Fitting a nanobody to a bacterial protein-glutamate methylesterase

A site built from strands, loops and helices poses a double chemical problem. Its backbone groups need hydrogen-bond partners once a binder displaces their water, and its nonpolar side chains need partners of matching shape. Here the site belonged to a bacterial protein-glutamate methylesterase, and the binder was a nanobody of 126 residues. All structures and outcomes were computed rather than measured, with each shift in binding reflecting how a structure prediction model judged that variant's interface.

Target sequence: MPEGFTSSFAANLDTFCRLKVTEGTDGAPVLPGHALIAPGGKHTLIKRTNDHYFIEVRDGPLVSRHRPSVDVLFRSGARYAGPNAIGVILTGMGDDGAQGMKEMHDAGAYTFAQDEHTCVVFGMPGEAIKLGGVKQVLPLEQIGPALLQQCRMPVAASSRP

Starting nanobody: EVQLVESGGGLVQPGGSLRLSCAASGRTGLPFYVAWYRQAPGKGRELVAGIDAGGSTDYADSVKGRFTISRDNAKNTLYLQMNSLRPEDTAVYYCVAFGLVEGPKSGTGIIIVKYWGQGTLVTVSS

Computed backbone of the complex, before any changes:
Amino acid sequence: MPEGFTSSFAANLDTFCRLKVTEGTDGAPVLPGHALIAPGGKHTLIKRTNDHYFIEVRDGPLVSRHRPSVDVLFRSGARYAGPNAIGVILTGMGDDGAQGMKEMHDAGAYTFAQDEHTCVVFGMPGEAIKLGGVKQVLPLEQIGPALLQQCRMPVAASSRP
Amino acid sequence: EVQLVESGGGLVQPGGSLRLSCAASGRTGLPFYVAWYRQAPGKGRELVAGIDAGGSTDYADSVKGRFTISRDNAKNTLYLQMNSLRPEDTAVYYCVAFGLVEGPKSGTGIIIVKYWGQGTLVTVSS
Repeated sequence: MPEGFTSSFAANLDTFCRLKVTEGTDGAPVLPGHALIAPGGKHTLIKRTNDHYFIEVRDGPLVSRHRPSVDVLFRSGARYAGPNAIGVILTGMGDDGAQGMKEMHDAGAYTFAQDEHTCVVFGMPGEAIKLGGVKQVLPLEQIGPALLQQCRMPVAASSRP
Repeated sequence: EVQLVESGGGLVQPGGSLRLSCAASGRTGLPFYVAWYRQAPGKGRELVAGIDAGGSTDYADSVKGRFTISRDNAKNTLYLQMNSLRPEDTAVYYCVAFGLVEGPKSGTGIIIVKYWGQGTLVTVSS
């Protein structure tokens, strides 16, 4: 990864928003205004209990040839958050995350991918787009503002209380 | 434990005013973008107003000029001042915030989840 694109997305959001960024540990709550960074070595899942989200960090087999795998994270988002989630896939080599983002999309989550022009490697976003899992393709610098606009869109009538 | 609690709803006559509050409790601060949504009977949820951490605001066309969103970061509280209320403003009003998980590979995969308050009912009727 070129050095100009090694900054985390959460840190880029923090430049104009005030996020508290911390490394995630097993059982850590996903709090409003917080960004949890998935640790290396094990898979990270987002899970939900009584409308409270938390992460689970656990060992397991390689998924999409990776541990941790972005597919594991996105698949858990599709399962536990569905239309309440937004997914973002950014520059990266390979196809990890593409299947999981398709699953998020099909579960009703809004999904973004970084465009080819701003990618260092148009692998992971390109594969997600190819599978039809991406709702909106944008340059990297426009994804943060578009995220804010996505919070403005009406949620479809749902059974959520 | 994370909670968003709305208050300030009630019954009001057309032309009246109400001020809604949304308090964030626990270890939360107000996130970088917070918003009020509403859901009228039999309809989907729609955005009413949003405000970012820098104070920039956005409003649905239907409420522009009548509603004012504001935030108090010291109190972790979001407000919605609603003036010149109309019967079509009748709805359950929710505040919304969100949290984020940045996945592996230097944040190449990110999930954002929305947190909804329990809602406060506003009824505008003669």

Numbering ran sequentially along each chain and followed no antibody scheme. In the starting model, the nanobody's long third binding loop, CDR3, paired its backbone with the target's along Gly33 to Ala38 and Asn84 to Leu90. Elsewhere, binder Tyr33, Tyr37, Leu47 and Asp58 gathered around target Arg152, with Asp58 forming a salt bridge. Each round altered the best design so far, called the working design, and was compared with it.

Round 1 combined I110N and I111L in CDR3, and the prediction flagged a large loss of affinity. Binder Ile110 had rested against target Phe9 and paired backbones with Val88, while binder Ile111 had sat among target Ile46, Leu73, Phe74 and Met104. The variant could not be placed reliably, so its new contacts were unknown. A polar asparagine may have suited these oily surroundings badly, or leucine's different branching may have spoiled the fit. Neither change was kept.

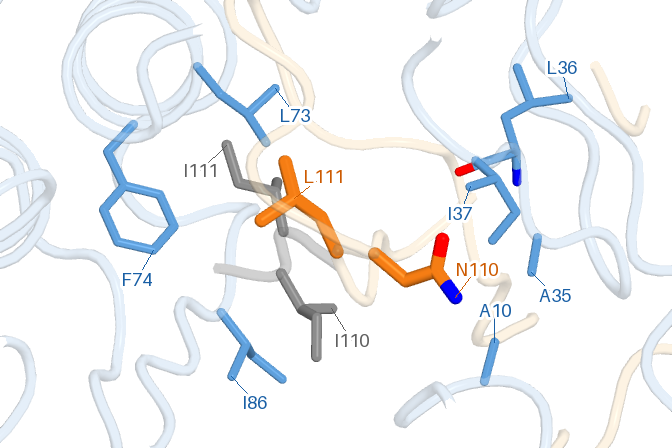
I110N and I111L, with the variant laid onto the earlier pose, showing old side chains in gray, new ones in orange and target residues, including Leu73, Phe74 and Ile86, in blue. Dashes in these pictures mark polar contacts in a single prediction; only those that persist from model to model count as bonds in the text.

In round 2, the K114R variant showed better predicted binding. Binder Lys114, near the end of CDR3, had touched target Asn84 and held it through backbone hydrogen bonds. Arginine preserved those bonds, added one to the backbone of target Pro83 and lay against Val155. Its broad guanidinium group plausibly reached a carbonyl that lysine's amine had not. Because the change came alone, the gain could be credited to it, and it entered the working design.

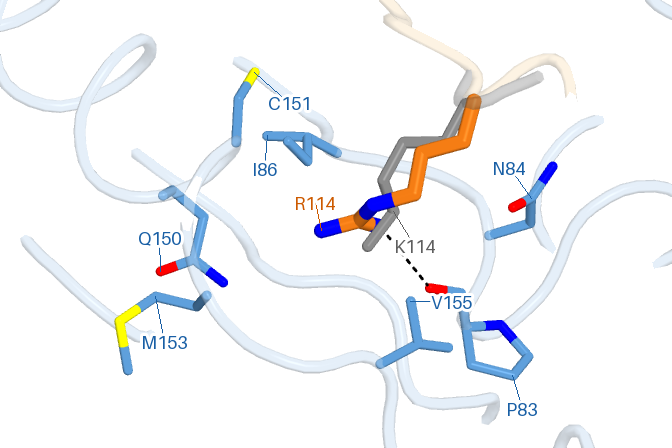
K114R beside target Pro83, Asn84 and Val155.

Round 3 made G99A and E102V in CDR3, which probably left the binder holding the target more tightly, according to the model. Binder Gly99 had only grazed target Val30, Leu31 and Pro32, whereas alanine's methyl group settled against them. Binder Val102 retained the glutamate's backbone bonds to target Leu36 and Ala38 and its contact with Ile37, and exchanged Ala10 for Phe5. Filling a small gap and removing a charge from nonpolar surroundings were both reasonable explanations, though the round did not separate them. Both changes were carried forward.

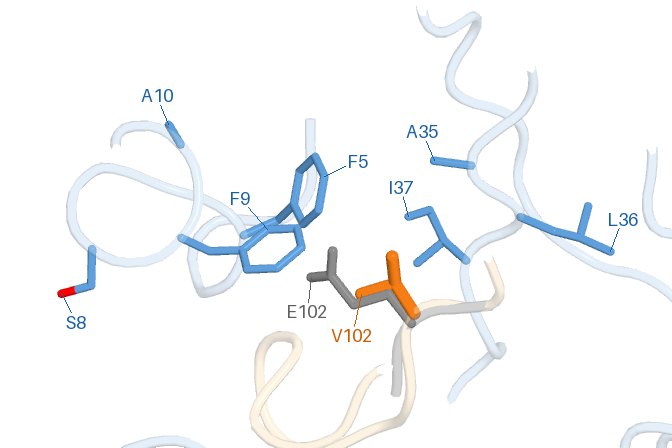
E102V among target Phe5, Ala10, Leu36 and Ile37.

Round 4 tried A99H and V101L, which seemed to hurt predicted binding. Binder His99 kept alanine's contacts and added a hydrogen bond to the backbone of target Val30. Binder Leu101 still met target Ile55 and Leu73, but touched Leu36 in place of Val30. In the first binding loop, CDR1, Gly29 lost its backbone bond to target Pro32, and binder Pro31 left target Gly33. The bulkier side chains may have displaced this neighboring loop, and the working design stayed as it was.

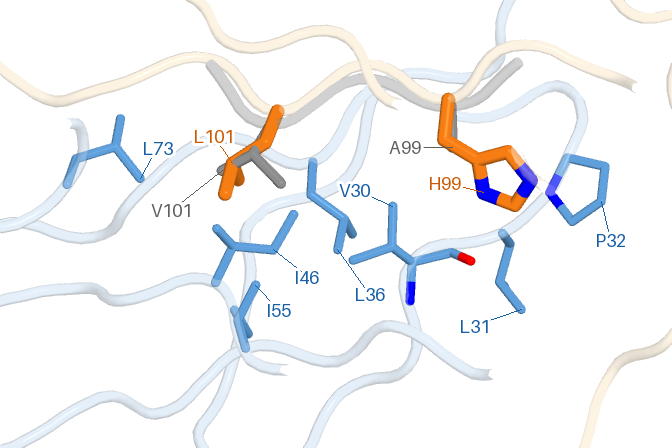
A99H and V101L with target Val30, Pro32, Leu36, Ile55 and Leu73.

Round 5 paired F98D with Y115Q, at opposite ends of CDR3, and was flagged for a predicted loss of affinity. Binder Asp98 held the backbone bond to target Gly33 but lacked phenylalanine's contact with Cys151. Binder Tyr115 had lain against target Val30, Pro32, His52 and Tyr53 and bonded to the backbones of Val30 and Tyr53. Glutamine kept only the Val30 bond and the Pro32 contact. New contacts from binder Arg114 apparently did not make up for the missing aromatic surfaces, and the pair was discarded.

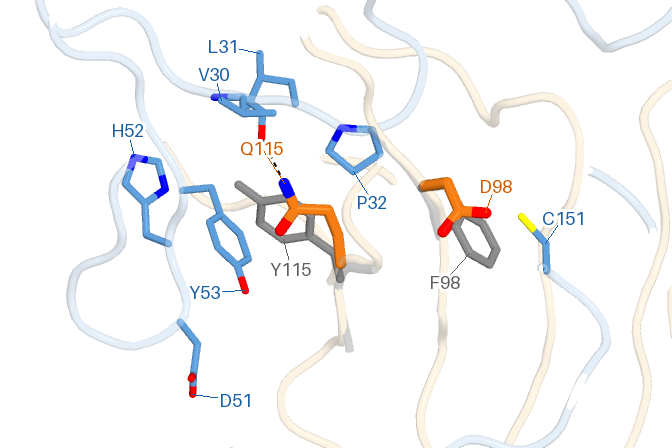
F98D and Y115Q with target Val30, Pro32, Tyr53 and Cys151.

In round 6, the variant carrying F98L, V102F and P104Q showed poorer modelled binding. Binder Leu98 preserved the old contacts, and Phe102 extended valine's to include target Phe9, Ala10 and Ala35. Where binder Pro104 had leaned on target Pro68 and Val70, glutamine kept Val70 and hydrogen-bonded to Asp96 and the Pro68 backbone. However, binder Arg27, Thr28 and Gly29 lost contacts with target Leu31 and Pro32. Local gains may again have come at the expense of CDR1, and none of the changes was retained.

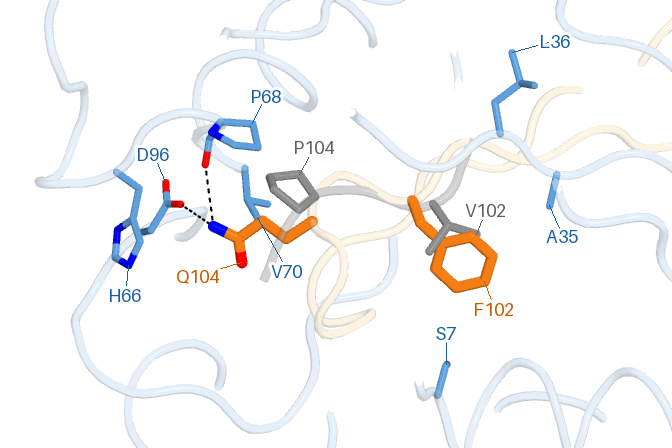
V102F and P104Q near target Ala35, Pro68, Val70 and Asp96.

Round 7 tested P104G alone, which probably left predicted binding just as tight. Glycine gave up proline's contact with target Pro68 and only brushed Val70. The proline ring therefore appeared dispensable, but with nothing gained it remained in the working design.

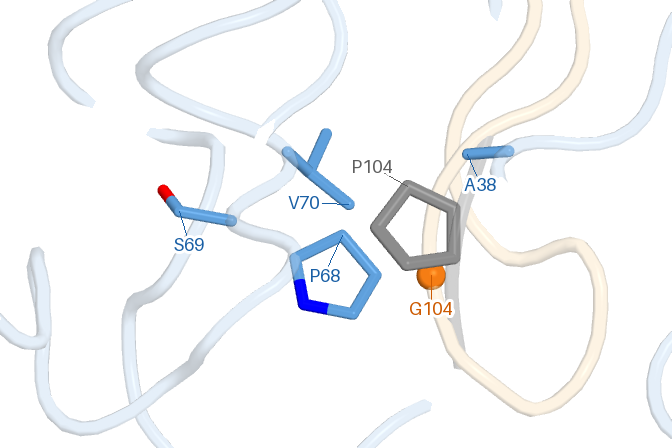
P104G beside target Pro68, Ser69 and Val70.

Round 8 brought P31D in CDR1 together with L100I and I112L in CDR3, and the set seemed to help computed binding. Binder Asp31 lost proline's contact with target Gly33 and lay at the fringe of Arg18 and Lys20, a compatible charge environment although no salt bridge formed. Binder Ile100 traded target Leu19 for Phe16 while keeping Ala35, and binder Leu112 traded target Leu147 for Cys151 while keeping Ile86. Both preserved their backbone pairing. Altered branching may have refined the fit without adding bulk, but no single change could claim the gain. All three joined the working design.

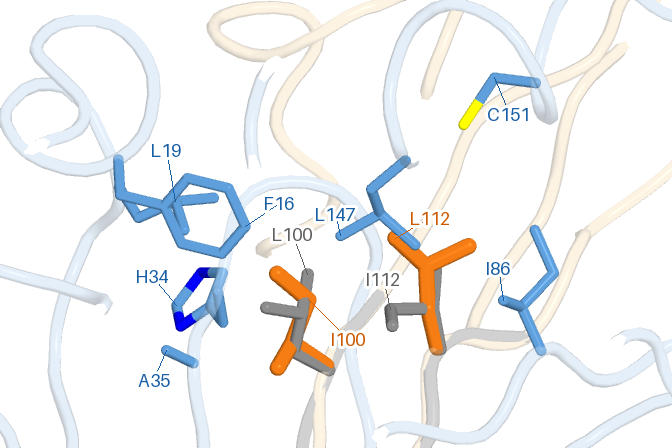
L100I and I112L with target Phe16, Leu19, Ala35, Ile86 and Cys151.

Round 9 introduced D31E, Y33W and G103I, and the prediction pointed to a loss of affinity. Binder Glu31 remained peripheral, while Trp33 added target Leu148 to tyrosine's contacts with Cys151 and Arg152. Binder Ile103 pressed against target Pro68, Val70 and Leu73, where glycine had made little contact. Meanwhile, binder Asp58 lost its salt bridge to target Arg152, and binder Arg45 its backbone bond to target Val155. The added bulk may have disturbed these polar anchors, and the variant was set aside.

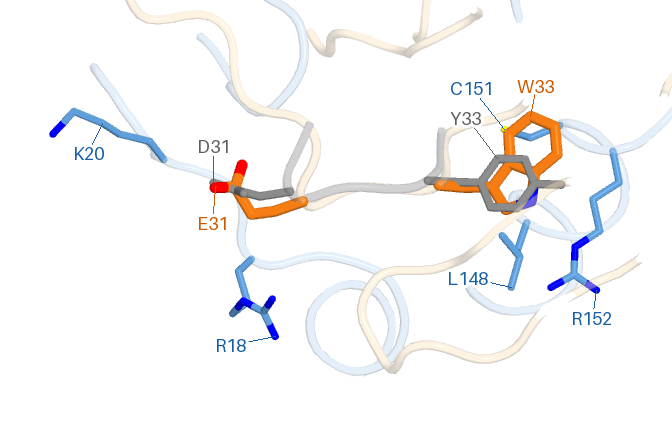
D31E and Y33W with target Arg18, Leu148, Cys151 and Arg152.

In round 10, the D31N, V102T and S106G variant showed essentially unchanged predicted binding. Binder Asn31 gained a hydrogen bond to the backbone of target Arg18 and a contact with Gly33. Binder Thr102, shaped like valine but more polar, kept the backbone pairing and lost contact with target Phe5 and Ile37. Binder Ser106 had scarcely reached the target, and glycine made no lasting contact. The gains and losses may have cancelled or may each have been small, and the working design stood.

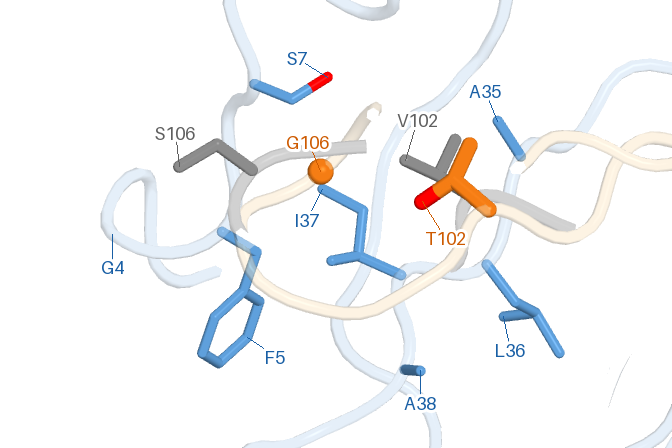
V102T and S106G near target Gly4, Phe5, Ser7 and Ile37.

Round 11 combined A53G, in the second binding loop, CDR2, with K105P in CDR3, and the binder was expected to hold the target about as tightly as before. Binder Ala53 had contacted target Arg18 and bonded to it through the backbone, whereas glycine only skimmed it. Binder Lys105 had hydrogen-bonded to target His66 and formed a salt bridge with Asp96, while proline lay against target Pro39 and Gly40. Either those polar links contributed little or the new packing compensated for them. Neither change was adopted.

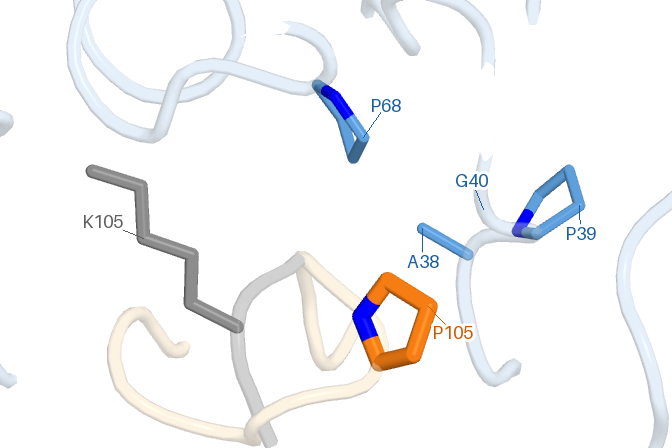
K105P, with the old binder laid onto the new pose, near target Ala38, Pro39, Gly40 and Pro68.

Round 12 made V101Y, P104E and S106G, which seemed to hurt binding in the model. Binder Val101 had touched target Val30 and Leu73. Tyrosine left Val30, reached target Leu36, Ala38 and Ile55, and hydrogen-bonded to Thr44. Binder Glu104 kept only target Pro68, and binder Gly106 stayed marginal. Nearby, binder Ile100 lost its backbone bond to target His34, and binder Lys105 lost its hold on target His66. The large ring may have strained the backbone pairing, although the new negative charge could also have contributed. The changes were dropped.

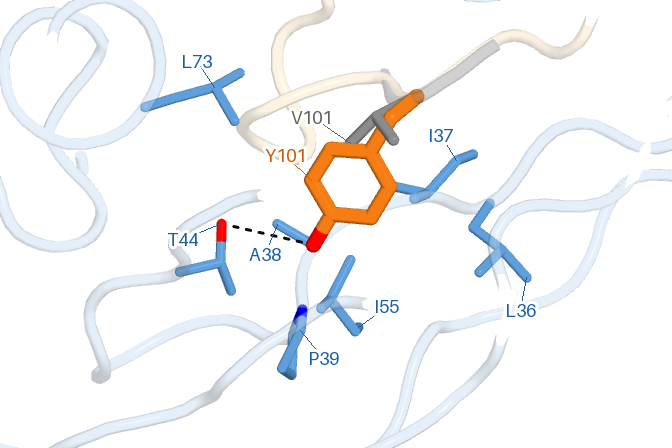
V101Y among target Leu36, Ala38, Thr44, Ile55 and Leu73.

Round 13 took A53G alone, and the prediction suggested no real effect on affinity. Glycine again surrendered alanine's backbone bond and close contact with target Arg18. With no accompanying change to compensate, this implied that the CDR2 contact mattered little. Ala53 stayed in the working design.

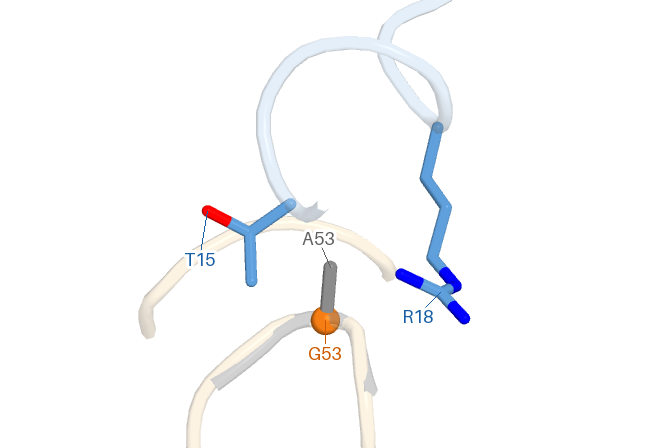
A53G beside target Thr15 and Arg18.

In round 14, the I100F variant showed about the same computed binding. Binder Phe100 kept the backbone bonds to target His34 and Leu36 and the contact with Ala35, while meeting Leu13 and Leu19 instead of Phe16. This nonpolar patch seemed to have room for a ring without rewarding it, and the binder retained Ile100.

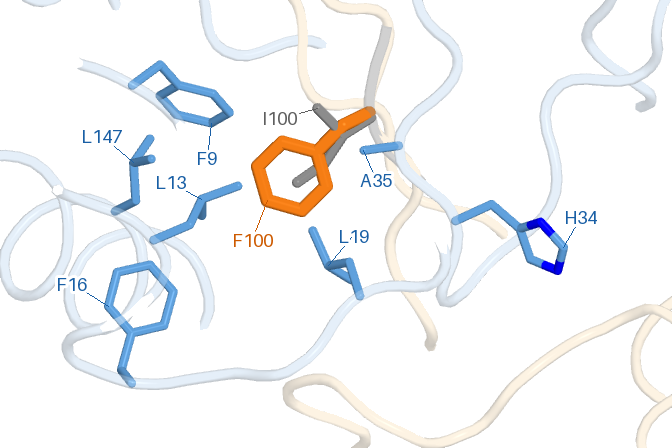
I100F among target Leu13, Phe16, Leu19 and Ala35.

Round 15 made A97V at the base of CDR3, which probably left modelled binding just as tight. Alanine and valine both rested on target Pro32, so the extra methyl groups found no new partner. The change was not kept.

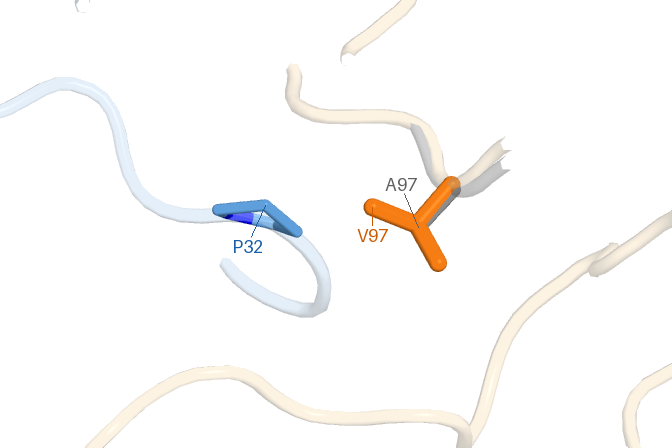
A97V beside target Pro32.

The best design overall was the one reached in round 8, carrying P31D, G99A, L100I, E102V, I112L and K114R. It was predicted to bind far better than the starting nanobody, and its interface was modelled with confidence.

Final nanobody: EVQLVESGGGLVQPGGSLRLSCAASGRTGLDFYVAWYRQAPGKGRELVAGIDAGGSTDYADSVKGRFTISRDNAKNTLYLQMNSLRPEDTAVYYCVAFAIVVGPKSGTGIILVRYWGQGTLVTVSS

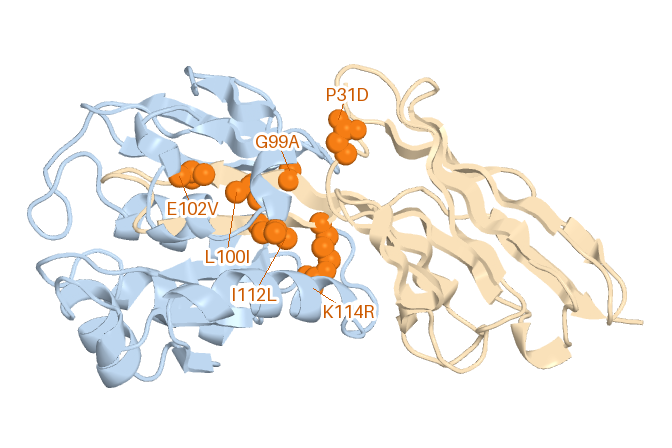
The whole final complex, with the target in pale blue, the binder in pale orange and side chains that differ from the start as orange spheres.

The predictions favored a binder whose CDR3 paired its backbone with the target at positions 98, 100 and 102 and again at 108, 110, 112 and 114, with mostly nonpolar side chains alongside. The preferred binder had compact Ala99, Val101 and Val102, branched Ile100, Ile110, Ile111 and Leu112, and aromatic Phe98 and Tyr115, although most of these preferences were inferred from grouped changes. The clearest individual preference was for binder Arg114, which reached the backbone of target Pro83. Binder positions 53, 97, 100 and 104 each tolerated a substitution made alone.

The predictions argued against disturbing binder Ile110 and Ile111 together, against replacing both Phe98 and Tyr115 with polar residues, and against combinations that enlarged Val101. Added bulk repeatedly made new local contacts while the interface as a whole fared worse. The favored design fitted the nonpolar patches while preserving the backbone pairing, the hold of CDR1 around target Pro32, and the salt bridge from binder Asp58 to target Arg152.